Client: The target is a DUF3572 domain-containing protein from Rhodospirillales: MKAEQAETIGLMALAYLAGREDLLQRFLGETGMSAGDLRAAAGDPAALGGILDFLLGDDSRVLDFAAGAGLRPEDPLRARHSLPGHHPGDRGAL

The starting minibinder is: MKKKKRKKLKFRLRLKTIKEILEVILELIEELGLINKKPEYKAIVNSYKEFIKEIFESEDEDEEEAKKRISIYAEAIAKLLANIVFKKN

Predicted complex (target, then binder):
Amino acid sequence: MKAEQAETIGLMALAYLAGREDLLQRFLGETGMSAGDLRAAAGDPAALGGILDFLLGDDSRVLDFAAGAGLRPEDPLRARHSLPGHHPGDRGAL
Amino acid sequence: MKKKKRKKLKFRLRLKTIKEILEVILELIEELGLINKKPEYKAIVNSYKEFIKEIFESEDEDEEEAKKRISIYAEAIAKLLANIVFKKN
Repeated sequence: MKAEQAETIGLMALAYLAGREDLLQRFLGETGMSAGDLRAAAGDPAALGGILDFLLGDDSRVLDFAAGAGLRPEDPLRARHSLPGHHPGDRGAL
Repeated sequence: MKKKKRKKLKFRLRLKTIKEILEVILELIEELGLINKKPEYKAIVNSYKEFIKEIFESEDEDEEEAKKRISIYAEAIAKLLANIVFKKN
């Protein structure tokens, strides 16, 4: 997957989180990111990768994201592999 | 003191962050539309900015209704991104 396509899928994931306030709060709590960090994530491929990691941590969540965005089920994972900074953000903020 | 009013105020502060995120993404969509020879996206982006602004300026709107409207627009914004990048020739 080309980097531009992967970054776009990352932006779609950011939009998905913005529309799901409960998931957004969980993501911020798990990563320790501030609101300003999330705004900056739009221009940060590593941060976009982290958002995809969060979605990929739950099969029903990532499939819901893909379906709503018109993506194939495998596209979020393929995009994640094309983005830097692979982090399993699903470990929580312990 | 009314606990619902304080909860609504905290929700509005979280909405400000969501609004800013969606606006940044909409600005990127407008730019991507121009790069990908889809100038019609400028008008679409402007309409979406106005719809989002209305949600955040409506003090009468119930928290659940606001979340529902935001979710609808966020999903639409994600589809706009997909259409620009994956549906170009």

Consultant: Every structure and every change in binding discussed here is computed, not measured.

Client: The first design is K79E/L81K/F86V. In the binder's third helix, K79 grazes target G68 and L81 rests against target T8, L11 and M12. Just beyond, F86 meets target Q5, I9 and L71. Is the predicted hold any different?

Consultant: Yes, it loses much of its hold, and no reliable pose emerges. Putting a charge into a largely nonpolar patch and shrinking the phenylalanine could both be costly. The starting sequence remains the working design.

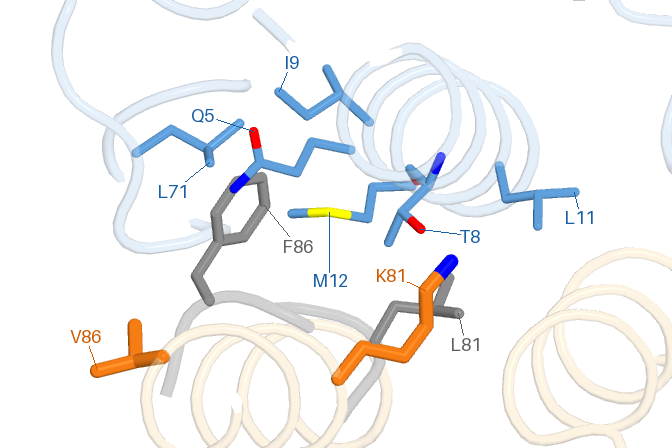
F86V and L81K, laid onto the earlier pose near target T8, I9, L11 and M12, with old side chains gray, new ones orange and target residues blue. These views use one predicted model apiece and draw its polar contacts as dashes; the text counts only contacts that most of the models share.

Client: How does I25T/L81M change binding? I25, in the binder's first helix, lies against target L14 and A15, and L81 covers target T8, L11 and M12.

Consultant: It is predicted to erode binding severely, leaving the placement uncertain. Threonine is smaller and more polar than isoleucine, and methionine is floppier than leucine, so either might loosen the packing.

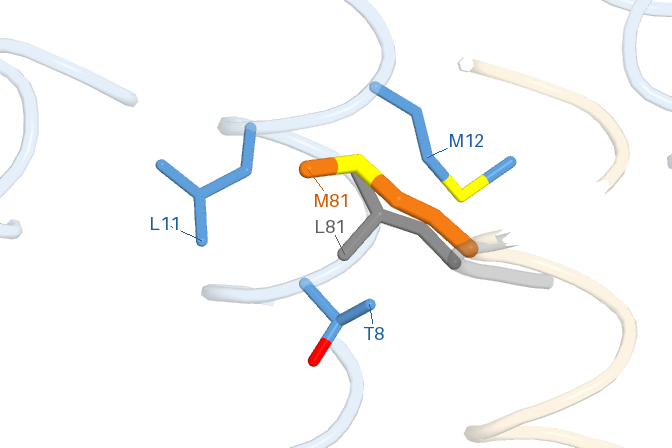
L81M beside target T8, L11 and M12.

Client: Is binding enhanced by K79R alone, where the lysine only brushes target G68?

Consultant: No, predicted binding is essentially unaltered. The arginine hydrogen-bonds to the target's G68 backbone and touches its A69. However, binder E20 loses its salt bridge to target R39, and binder E63 approaches the like-charged target E21, perhaps cancelling the gain. The substitution is not kept.

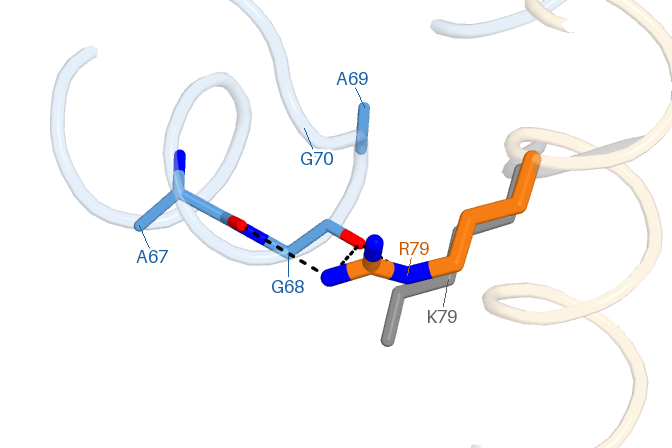
K79R near target G68 and A69.

Client: Does K79R/A82H help or hurt? It also replaces a third-helix alanine that touches target M12.

Consultant: It helps, in the prediction, and becomes the working design. R79 hydrogen-bonds to the backbone of target A67 and G68, while H82 retains the M12 contact. Binder V85 and F86 also reach target E4 and T8, respectively. Since K79R alone changes little, histidine seems to make the difference, possibly by filling more space and possibly only alongside the arginine.

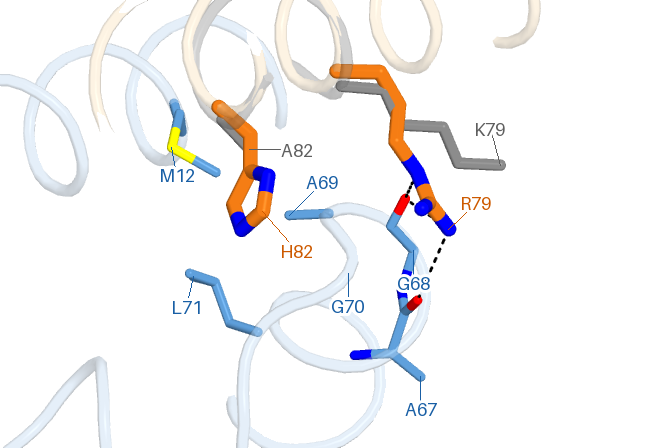
A82H and K79R near target M12, A67, G68 and A69.

Client: How does R14E/A74K/F86P affect recognition? First-helix R14 pairs with target E21 and touches target Q25. Third-helix A74 skims target A15 and G19, and F86 now lies on target Q5, T8 and I9.

Consultant: Predicted recognition suffers badly, with no dependable pose. Glutamate would turn a salt bridge into repulsion, lysine may crowd position 74, and proline removes the aromatic ring. Their shares can't be separated.

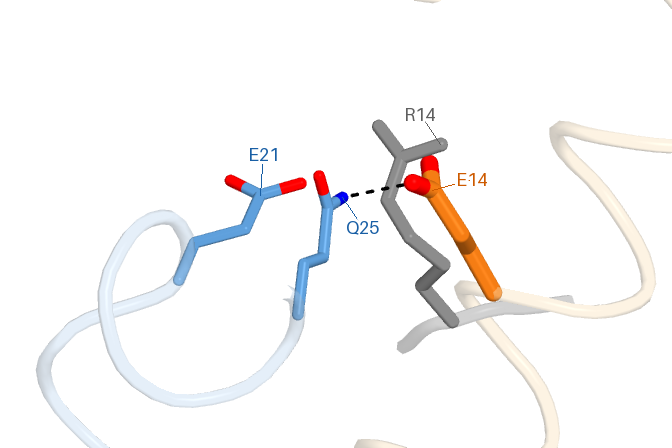
R14E beside target E21 and Q25.

Client: Is I21L/A78K an improvement over the working design? First-helix I21 sits against target L14 and L38, and third-helix A78 against target M12.

Consultant: No, it is predicted to be a big step backward. The leucine adds target A18, the lysine adds target A15 and Y16, and binder H82 bonds to the target's G70 backbone. But binder R79 loses its bond to target G68, and V85 and F86 give up their recent gains. A long, charged side chain at 78 may unsettle that helix, though the leucine could contribute.

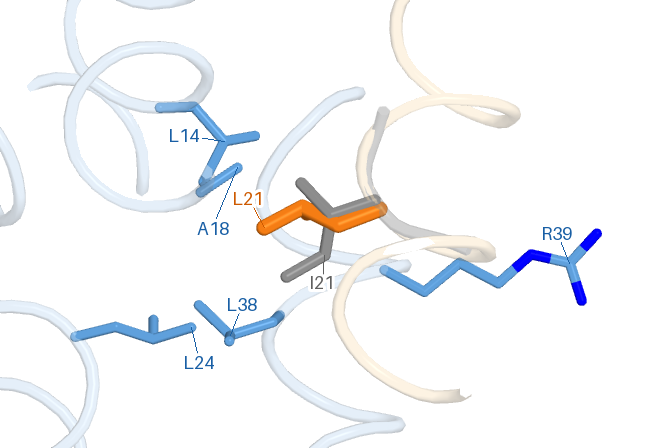
I21L near target L14, A18 and L38.

Client: If we swap in L22W, where the first-helix leucine touches target A18, does the binder hold on differently?

Consultant: Yes, its predicted hold is far weaker, and it finds no convincing pose. This substitution acts alone, and the likely reason is that tryptophan is too bulky to fit against the target's helix.

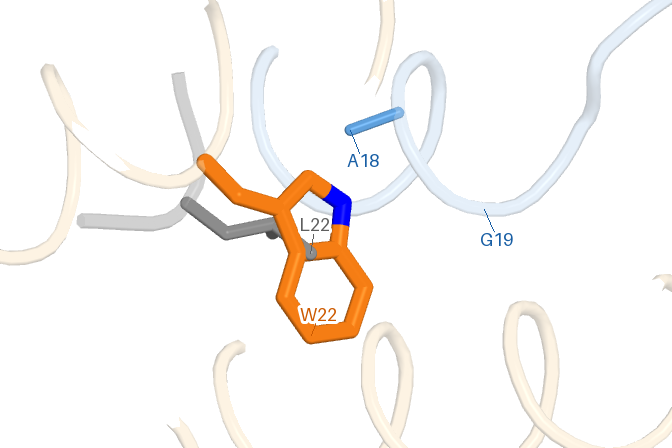
L22W beside target A18 and G19.

Client: What does N36H do to binding? This first-helix asparagine only just reaches target E4.

Consultant: It boosts predicted binding and joins the working design. H36 hydrogen-bonds to target E4, while binder H82 gains a bond to the target's G70 backbone and contact with its L71. Histidine plausibly presents a better-placed donor to the glutamate than asparagine does.

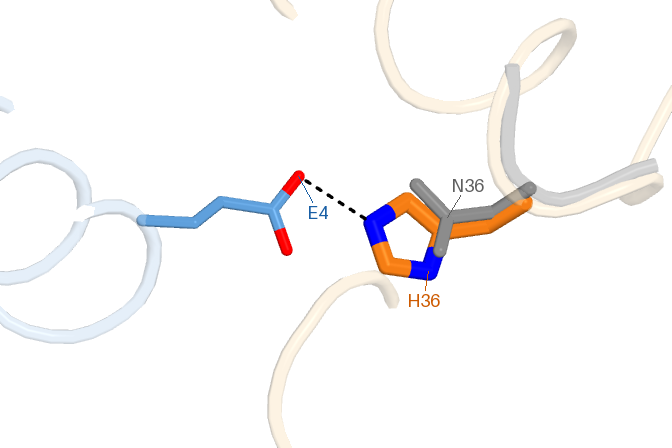
N36H beside target E4.

Client: Is binding enhanced by S47G? That serine, in the binder's second helix, has no steady contact with the target.

Consultant: No, it is computed to be essentially unaltered. Glycine makes no lasting contact either, as expected away from the interface, and the serine stays.

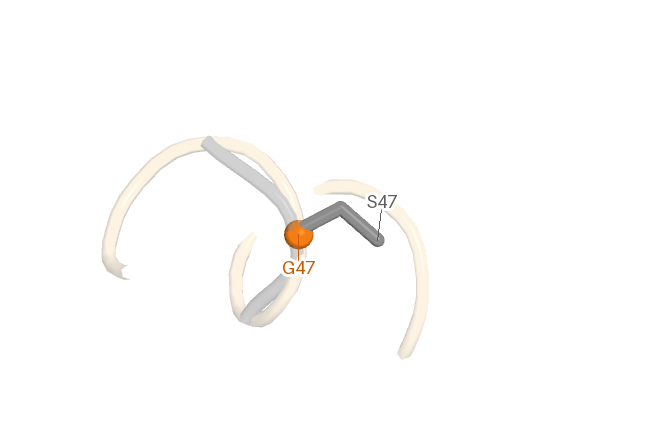
S47G, with no target residue close enough to be drawn.

Client: Does L32F/R79Y/F86H help or hurt? First-helix L32 grazes target E4, R79 bonds to the backbone of target A67 and G68, and F86 covers target Q5, T8 and I9.

Consultant: It is predicted to hurt greatly, and the pose becomes unreliable. Tyrosine probably cannot reproduce arginine's backbone bonds, histidine is more polar than phenylalanine, and F32 adds bulk. Any of these could matter.

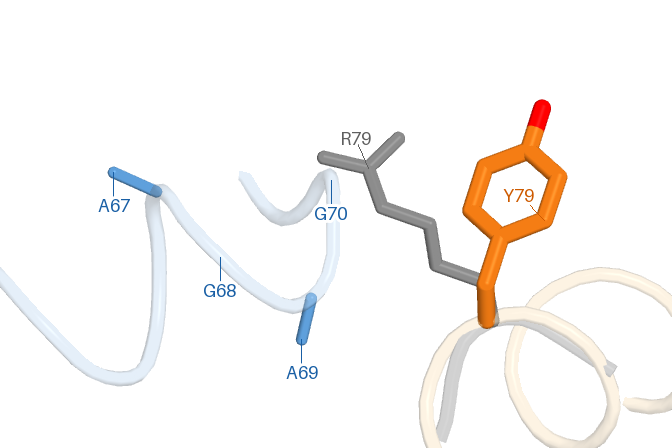
R79Y near target A67, G68 and A69.

Client: Could you help me understand recognition with H36D/A74F/A78I? H36 bonds to target E4, A74 lightly meets target A15 and G19, and A78 touches target M12.

Consultant: Modelled recognition suffers heavily. Aspartate loses the E4 bond and would repel that glutamate. F74 spreads over target A15, A18 and G19, and I78 adds target A15, Y16 and A69. Yet binder L22, E75 and R79 lose contacts with target A18, G68 and A67, respectively. The added bulk may displace existing packing, so more contact need not mean a better fit.

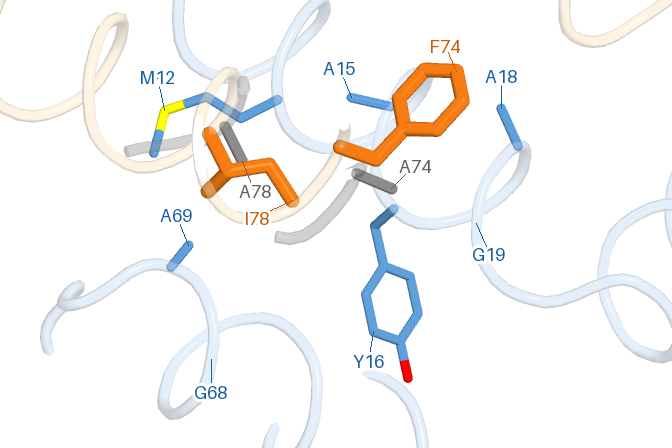
A78I and A74F near target M12, A15, Y16, A18 and G19.

Client: Is A74F/F86Y an improvement? It replaces the alanine close to target A15 and G19 and the phenylalanine on target Q5, T8 and I9.

Consultant: No, the prediction is a major step backward, without a trustworthy pose. Crowding at 74 is a reasonable suspect, but tyrosine's extra hydroxyl may also be unwelcome.

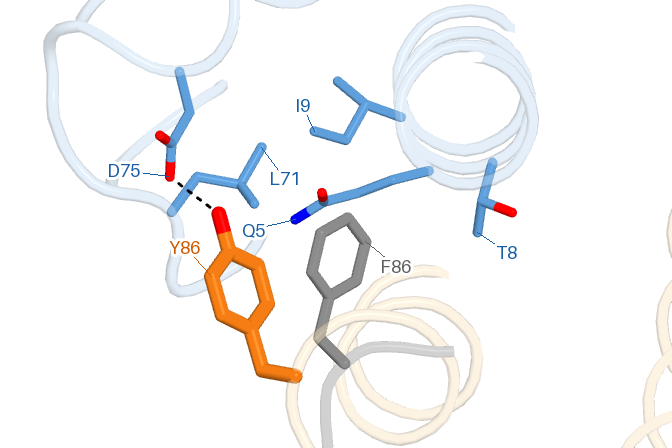
F86Y near target Q5, T8 and I9.

Client: Does A74L/R79Q/L81A change the hold? A74 skims target A15 and G19, R79 bonds to the target backbone at A67 and G68, and L81 covers target T8, L11 and M12.

Consultant: Yes, the predicted hold drops sharply, and the placement is uncertain. Alanine at 81 would leave a hollow, glutamine has less reach than arginine, and leucine enlarges position 74.

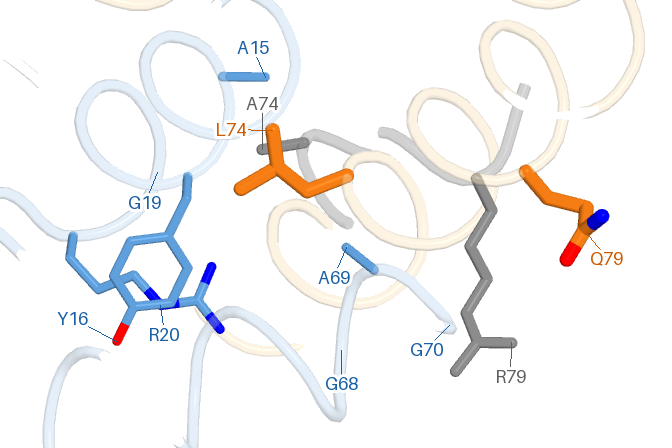
A74L and R79Q near target A15, G19, G68 and A69.

Client: Explain briefly what S71D/L81N does. Third-helix S71 brushes target G19, and L81 sits on target T8, L11 and M12.

Consultant: It is expected to erode binding greatly, and no clear pose results. Asparagine would put a polar amide against greasy side chains, although the aspartate's new charge could share the blame.

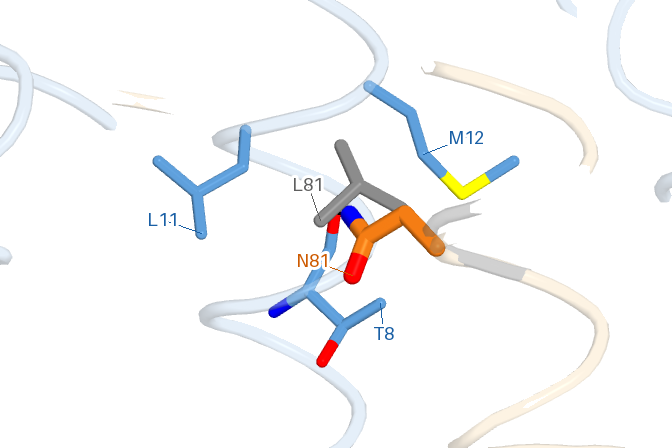
L81N beside target T8, L11 and M12.

Client: Is binding enhanced by K67L? This third-helix lysine forms a salt bridge with target E21.

Consultant: No, the prediction is essentially unaltered, so the lysine stays. Leucine rests against target E21 instead. The bridge seems dispensable, perhaps because binder R14 can also pair with that glutamate.

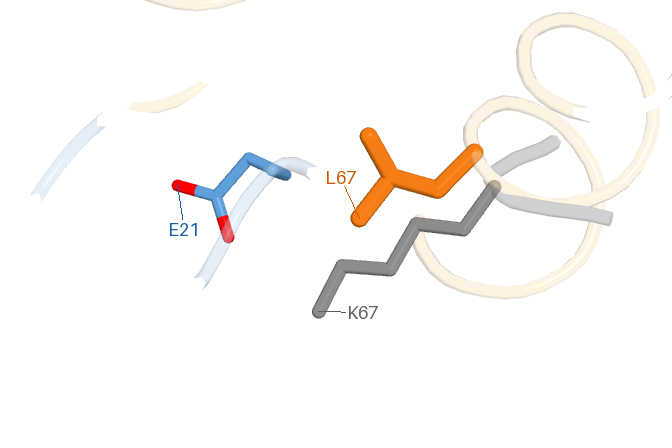
K67L beside target E21.

Client: Does L22F/A74T help or hurt? L22 touches target A18, and A74 has only glancing contact with target A15 and G19.

Consultant: It hurts considerably, by prediction. F22 still meets target A18, while T74 bonds to the target's A15 backbone and touches its Y16 and G19. But binder R79 loses its hold on target A67, G68 and A69. The larger side chains may shift the binder enough to pull that arginine away.

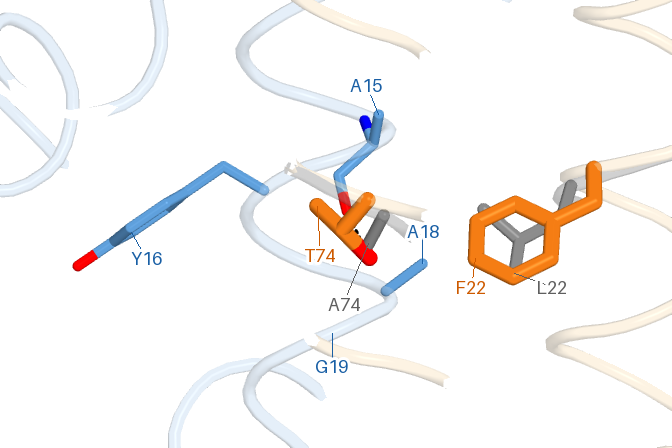
A74T and L22F near target A15, Y16, A18 and G19.

Client: How does T17G/D62P/E75T affect recognition? First-helix T17 rests on target A35, loop residue D62 has no steady target contact, and third-helix E75 lies against target G68.

Consultant: Predicted recognition improves, and all three are kept. G17 and T75 only graze those partners, and P62 stays clear of the target. Binder I21 gains target R39, while H82 loses target L71. These contacts don't really explain the gain, and no single substitution can be credited.

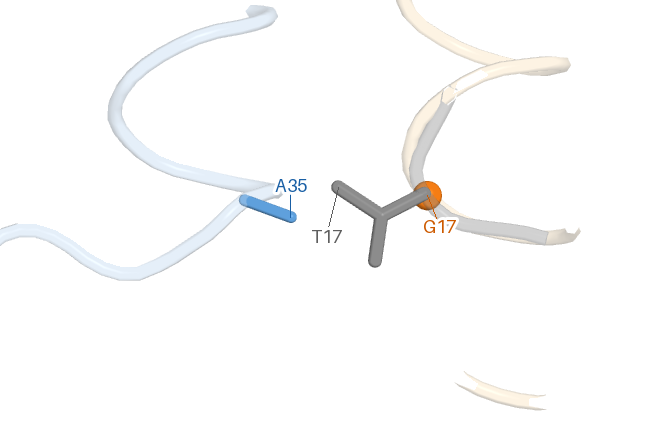
T17G beside target A35.

Client: Which design is best overall?

Consultant: That one, which carries T17G/N36H/D62P/E75T/K79R/A82H and is predicted to bind far better than the start, with a confidently modelled interface: MKKKKRKKLKFRLRLKGIKEILEVILELIEELGLIHKKPEYKAIVNSYKEFIKEIFESEDEPEEEAKKRISIYATAIARLLHNIVFKKN

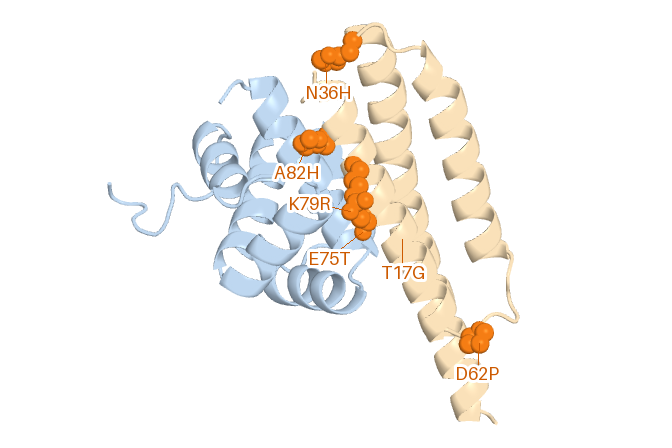
The final complex, with the target pale blue, the binder pale orange and side chains that differ from the start as orange spheres.

Client: What does this target want from a binder?

Consultant: The predictions favor a nonpolar core on two binder helices. On the first, I18, I21, L22, I25 and L28 cover a surface including target L11, L14, A15, A18 and L38. On the third and just beyond, A78, L81, V85 and F86 cover target Q5, T8, I9 and M12.

Around that core, they favor well-placed hydrogen-bond donors: binder H36 for target E4, and binder H82 with R79 for the target backbone at G70 and G68. Binder R14 complements target E21, while the charge at binder position 67 appears optional.

They argue against tryptophan at binder position 22, and more tentatively against phenylalanine there, enlarging A74 or A78, replacing L81 or F86, and putting acids opposite target E4 or E21. Those tentative warnings rest on combined substitutions, so the individual costs remain uncertain.